User: The target is an HTH cro/C1-type domain-containing protein.

Target sequence: MPIVVDIDVMLARRKMSVGELAERVGITPANLAVLKNGRAKAVRFTTLAALCEVLGCQPGDLLRWEPDERGAEARPGGPAAAEEAVEA

Starting minibinder: PSDEEIEAALSELLDNAKLEDGELFVNEKKRSAGIKSKNGVVEVPAKSDEEMRRYFKILVRAMEEFLRRQ

Folding the sequences together gives this model.
Amino acid sequence: MPIVVDIDVMLARRKMSVGELAERVGITPANLAVLKNGRAKAVRFTTLAALCEVLGCQPGDLLRWEPDERGAEARPGGPAAAEEAVEA
Amino acid sequence: PSDEEIEAALSELLDNAKLEDGELFVNEKKRSAGIKSKNGVVEVPAKSDEEMRRYFKILVRAMEEFLRRQ
């Protein structure tokens, strides 16, 4: 799994929807979903800065890297055509 | 490369970076991670998943420091 942007925990803690977060950050819900599903091979600093501002956290609270294990997770997750080049 | 060498290269890159030009990336085919901007790139190849996690943490810390200064 490439870059993981773990927003689900922060959304739950703040009782905020994906749609509300996307609106406050200024990106589409689809782009945000690509990030949260661990499909991004790159993440812009501007996107990360906006996420951290709205969620009240640091990039290290959201970002981790996971090896691409035997998990089918990497394959059945949404068919993002630009998986290797997705930006939010 | 040592952690200190990576940190020094990142500091040099980010001194010239703009917020709108910066990007954290990984390359799974190469097993590398890095930060790039308009003026350059620091990319660190890893020999193992353990090194990849360590290098990713260093990259995230450099990004956190950069964003704090903005």

All structures and binding changes here are computed, and none is confirmed by measurement.

Is binding predicted to be tighter or looser after L14H, V60E and R68F?

Reply: Looser. His14 loses the leucine's contact with target Phe45. Glu60 hydrogen-bonds to the backbone of target Gly60 but leaves target Pro59, which Phe68 now touches. Polar residues may suit this nonpolar surface poorly, though no mutation is isolated.

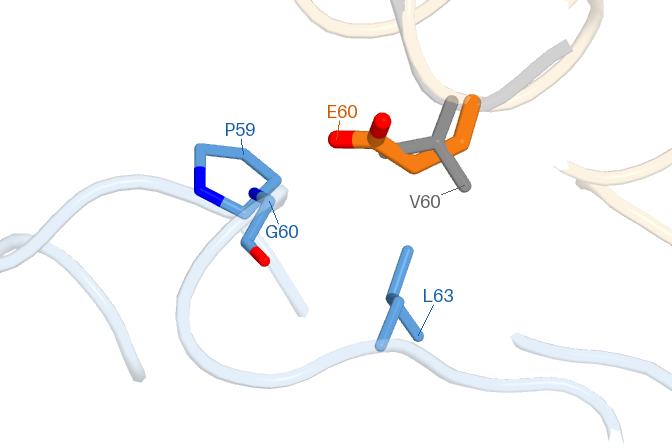
V60E (old side chain gray, new orange) beside target Pro59, Gly60 and Leu63 (blue). Only one of the repeated predictions is pictured each time, with dashes for its possible hydrogen bonds; the description keeps to bonds found in a majority of the models.

User: Classify G22L, E28D and M63F together: enhancing, neutral or detrimental?

Reply: Neutral, as modelled. Leu22 gains contact with target Phe45 and Phe63 with target Leu63, but binder Leu14 loses target Phe45, perhaps offsetting them. Asp28 keeps a negative charge near target Asp68.

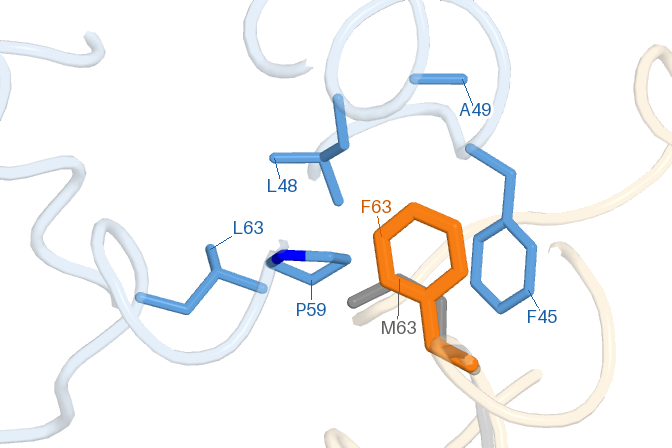
M63F among target Phe45, Leu48, Pro59 and Leu63.

User: Would M63I improve on the best design so far?

Reply: Yes, a predicted improvement, and it is kept. Ile63 retains target Phe45 and Leu48 while losing target Pro59, and binder Leu24 gains target Leu63. The compact, branched side chain may let its neighbours settle better.

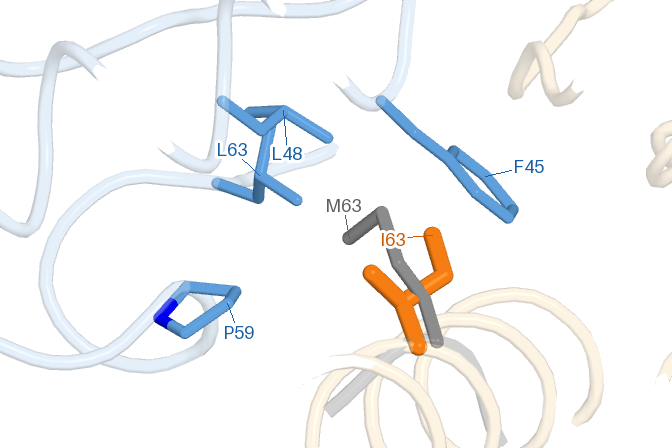
M63I beside target Phe45, Leu48 and Pro59.

User: True or false: adding E23W changes predicted binding very little.

Reply: True. Both side chains rest against target Ala42 and Arg44, so extra bulk at this strand position finds no new partner.

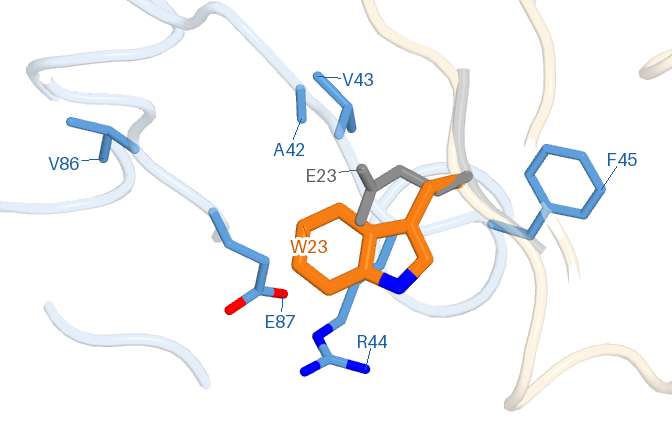
E23W near target Ala42 and Arg44.

User: Would L24P be worth keeping?

Reply: No, predicted binding declines. Pro24 keeps a backbone hydrogen bond with target Val43 but trades target Ile3 and Leu63 for Phe45 and Leu48. Binder Val26 also loses packing against target Pro2 and Lys41, suggesting that proline's rigid ring distorts the strand.

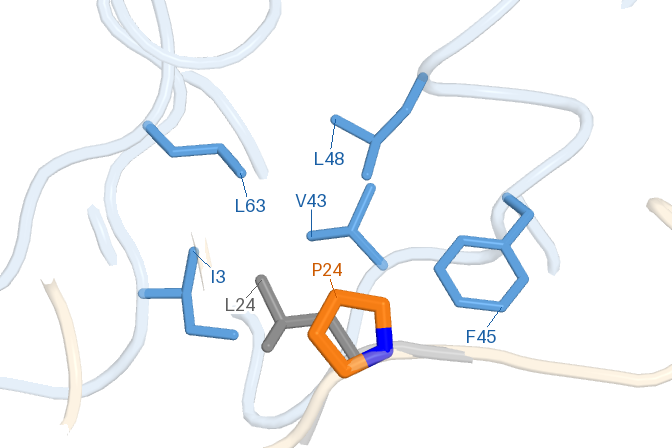
L24P among target Ile3, Val43, Phe45, Leu48 and Leu63.

User: How is binding affected by R53M, I63V and F66Y?

Reply: Hardly at all, in the prediction. Along the second helix, Met53 keeps target Trp65 and Pro67, and Tyr66 keeps target Phe45. The smaller Val63 loses target Leu48, with no evident net cost to the mutant.

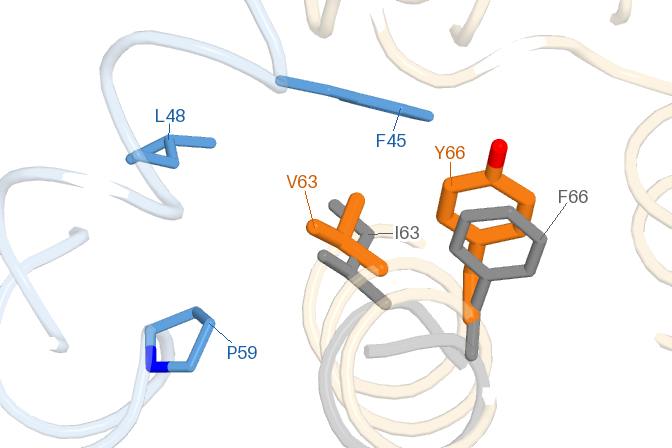
I63V and F66Y near target Phe45, Leu48 and Pro59.

User: Tighter or looser after R53E?

Reply: Neither, as computed. Glu53 loses target Pro67 but stays against target Trp65. Tolerating this reversal suggests that charge matters little here.

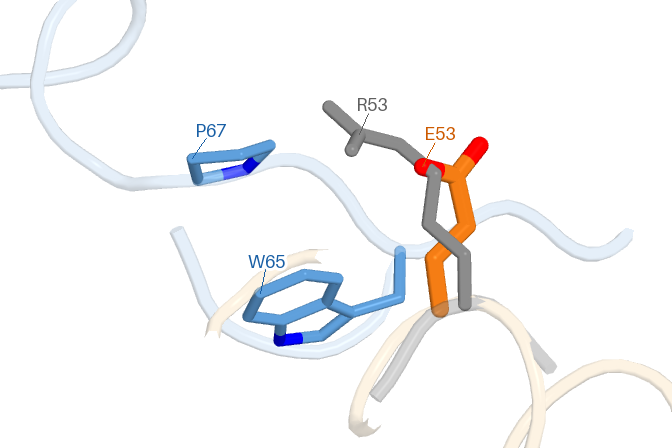
R53E beside target Trp65 and Pro67.

User: Is E28M enhancing, neutral or detrimental?

Reply: Enhancing for predicted affinity, so it joins M63I. In this binder loop, Glu28 sits near the like-charged target Asp68, whereas Met28 lies against target Met1 and Pro2. Both relief of repulsion and new nonpolar packing could contribute.

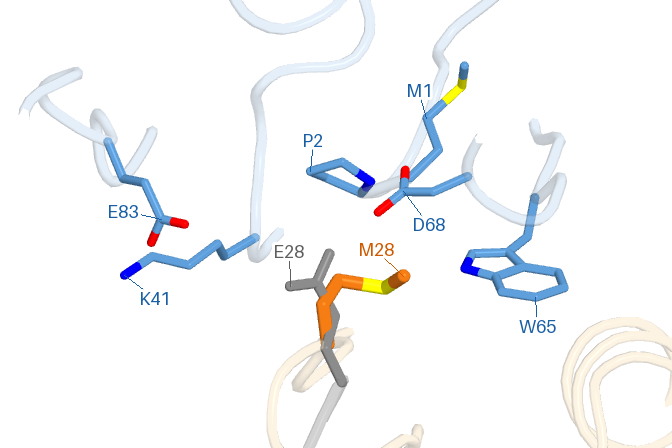
E28M near target Met1, Pro2 and Asp68.

User: Would switching to the L24F mutant be an improvement?

Reply: No, a predicted setback. Phe24 keeps the leucine's contacts and adds packing against target Val43, but binder Phe56 loses target Ile3. The ring may crowd that neighbour aside.

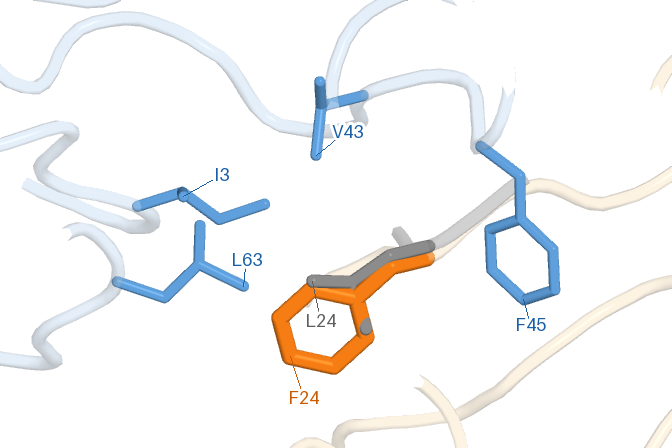
L24F among target Ile3, Val43 and Leu63.

User: True or false: G22L, N39D and R53V together change binding very little.

Reply: False; predicted binding improves, and all three are kept. Leu22 adds packing against target Phe45 while preserving the loop's backbone hydrogen bond to it. Val53 keeps target Trp65 but loses Pro67, and binder position 39 has no stable contact before or after. Leu22 is a plausible contributor, but it also appears in an earlier neutral mutant and is not isolated here.

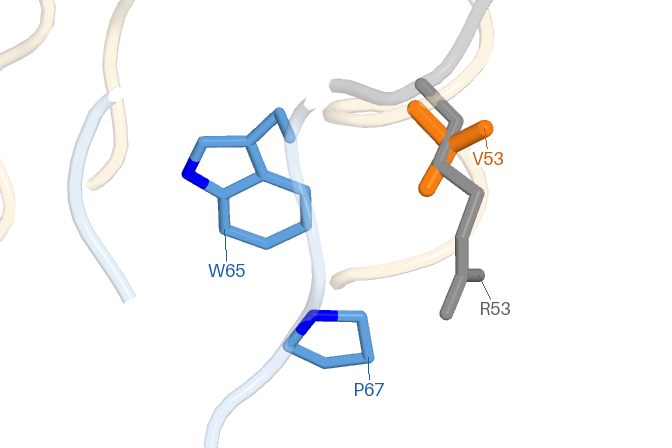
R53V beside target Trp65 and Pro67.

User: If M28W were adopted, would it be worth keeping?

Reply: No, predicted binding declines sharply. In the best design so far, Met28 touches target Met1, Pro2 and Trp65. Trp28 exchanges the last for target Lys41, perhaps because its rigid rings cannot fit where flexible methionine does.

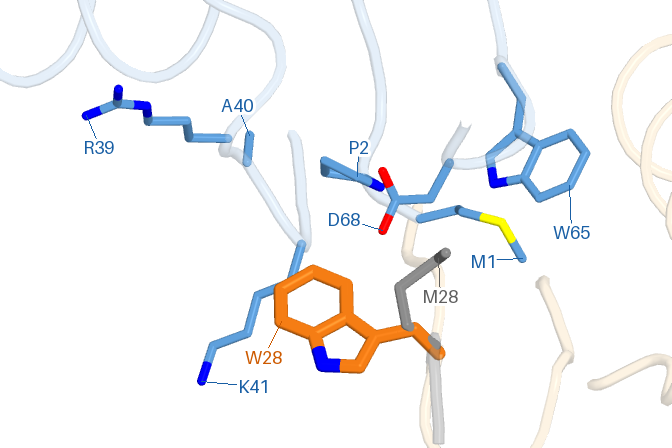
M28W near target Met1, Pro2, Lys41 and Trp65.

User: How does K29W affect binding?

Reply: Very negatively, in the prediction. The binder's loop residue Lys29 has no stable target contact, and the mutant cannot be placed reliably on the target, so contacts do not explain the drop.

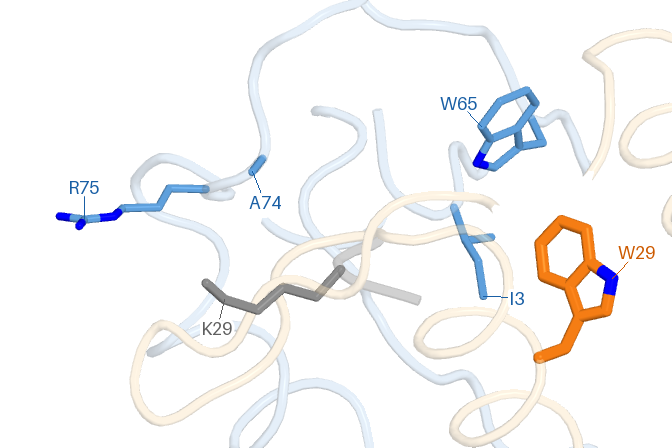
K29W, overlaid on the earlier design's pose, with target Ile3, Trp65, Ala74 and Arg75.

User: Tighter or looser with L24F, now on the updated design?

Reply: Much looser, as modelled. Phe24 again adds packing against target Val43 while binder Phe56 loses target Ile3. Binder Val60 also loses target Pro59, consistent with crowding that shifts the second helix.

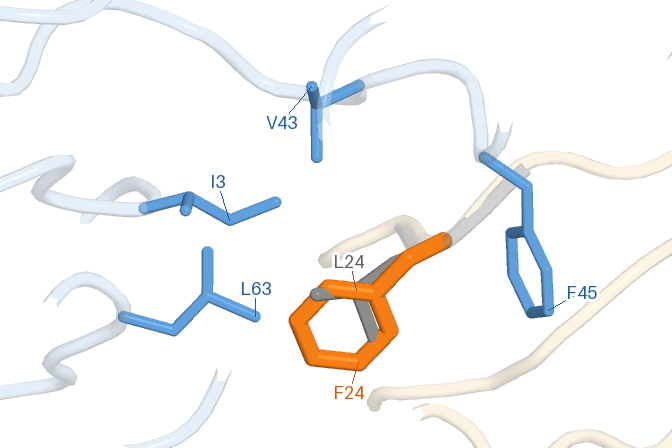
L24F beside target Ile3, Val43 and Leu63.

User: How would you classify the effect of F56Y?

Reply: Strongly detrimental to predicted affinity. On the second helix, Tyr56 keeps target Leu63, Arg64 and Trp65 but loses Ile3. Binder Met28 also loses target Trp65, and binder Val60 loses target Pro59. The added hydroxyl may fit poorly in this largely nonpolar site.

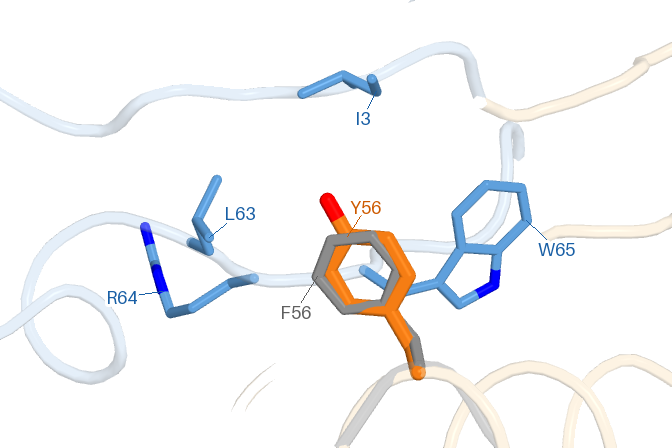
F56Y among target Ile3, Leu63, Arg64 and Trp65.

User: Would E20A improve on the best design so far?

Reply: No, it is predicted to be a lateral change. Glu20's backbone hydrogen-bonds to target Arg44, whereas Ala20 only grazes target Thr46. That loop bond appears dispensable.

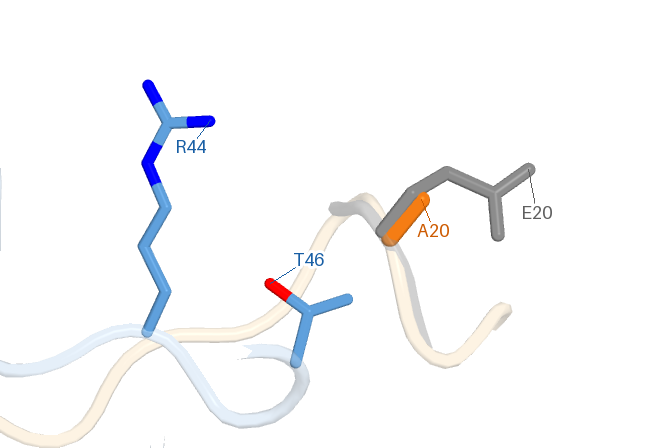
E20A near target Arg44 and Thr46.

User: True or false: F25Y changes binding very little.

Reply: True, as computed. Either ring at this strand position lies against target Ala42, and the hydroxyl adds no contact.

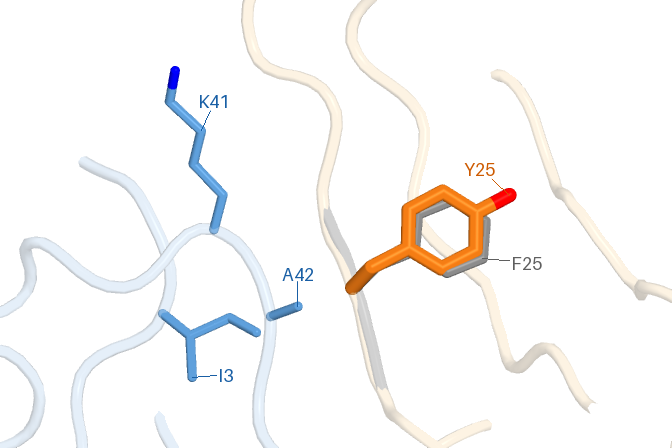
F25Y, with the old binder overlaid on the new pose, near target Ile3, Lys41 and Ala42.

User: Would L24I be worth adopting?

Reply: Not especially; predicted binding barely changes. Ile24 keeps target Ile3 and the backbone bond to target Val43, and now leans on that valine instead of target Leu63. An aliphatic side chain of the same size seems to serve equally well.

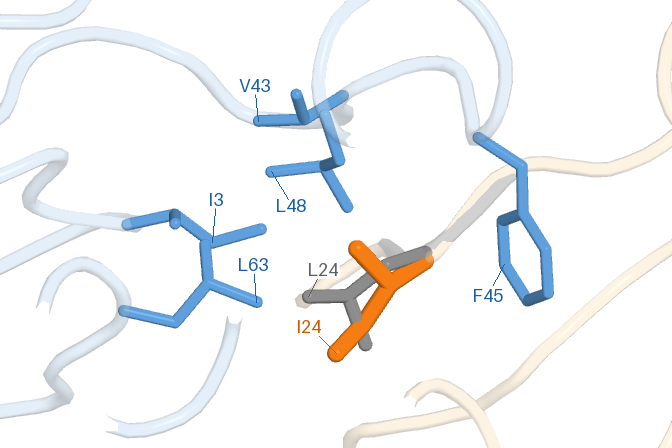
L24I among target Ile3, Val43 and Leu63.

User: How is binding affected by E20K, V53A and F56L?

Reply: Very negatively, according to the prediction. Lys20 loses the backbone bond to target Arg44, Ala53 no longer reaches target Trp65, and Leu56 loses target Ile3. Shrinking two neighbouring helix residues may leave a gap, but the mutations' effects cannot be separated.

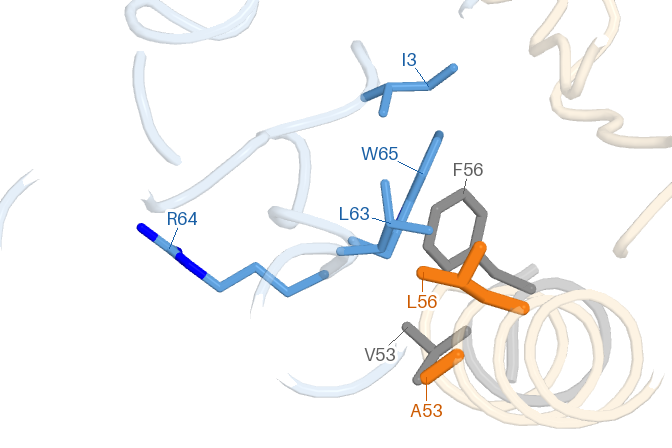
F56L and V53A near target Ile3, Leu63, Arg64 and Trp65.

User: Which design is best overall?

Reply: The one carrying G22L, E28M, N39D, R53V and M63I, which is predicted to bind far better than the start and has a confidently modelled interface.

Final sequence: PSDEEIEAALSELLDNAKLEDLELFVNMKKRSAGIKSKDGVVEVPAKSDEEMVRYFKILVRAIEEFLRRQ

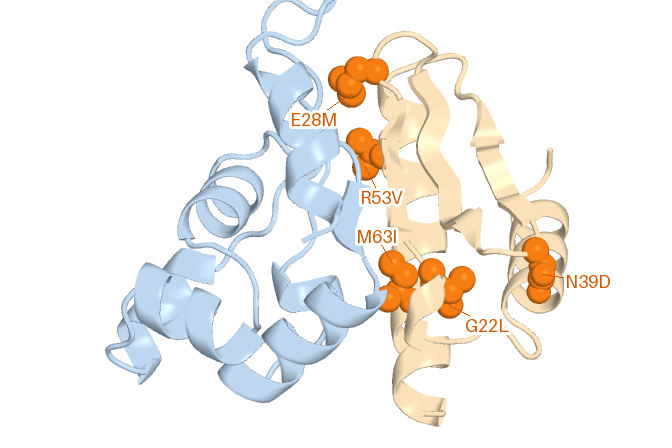
The final complex, with the target pale blue, the binder pale orange and the changed side chains as orange spheres.

User: What does this target want from a binder?

Reply: The predictions favor backbone pairing surrounded by closely fitted nonpolar side chains. Binder positions 22, 24 and 26 hydrogen-bond to target Phe45, Val43 and Lys41, respectively, with leucine or isoleucine preferred at 24. Binder Leu14, Leu19, Leu22, Ile35, Phe66 and the compact Ile63 surround target Phe45, while binder Val60 covers target Pro59 and Leu63.

They also favor phenylalanine at binder position 56, spanning target Ile3 and Trp65, and flexible, uncharged methionine at 28. Every mutant that loses the contact between binder position 56 and target Ile3 fares worse. Binder positions 20, 23, 25 and 53 tolerate some variation.

The binder changes they disfavor are proline or phenylalanine at 24, tryptophan at 28 or 29, and tyrosine at 56. Polar residues at 14 and 60, or shrinking 53 and 56 together, also look unfavorable, though that evidence comes only from combined mutations.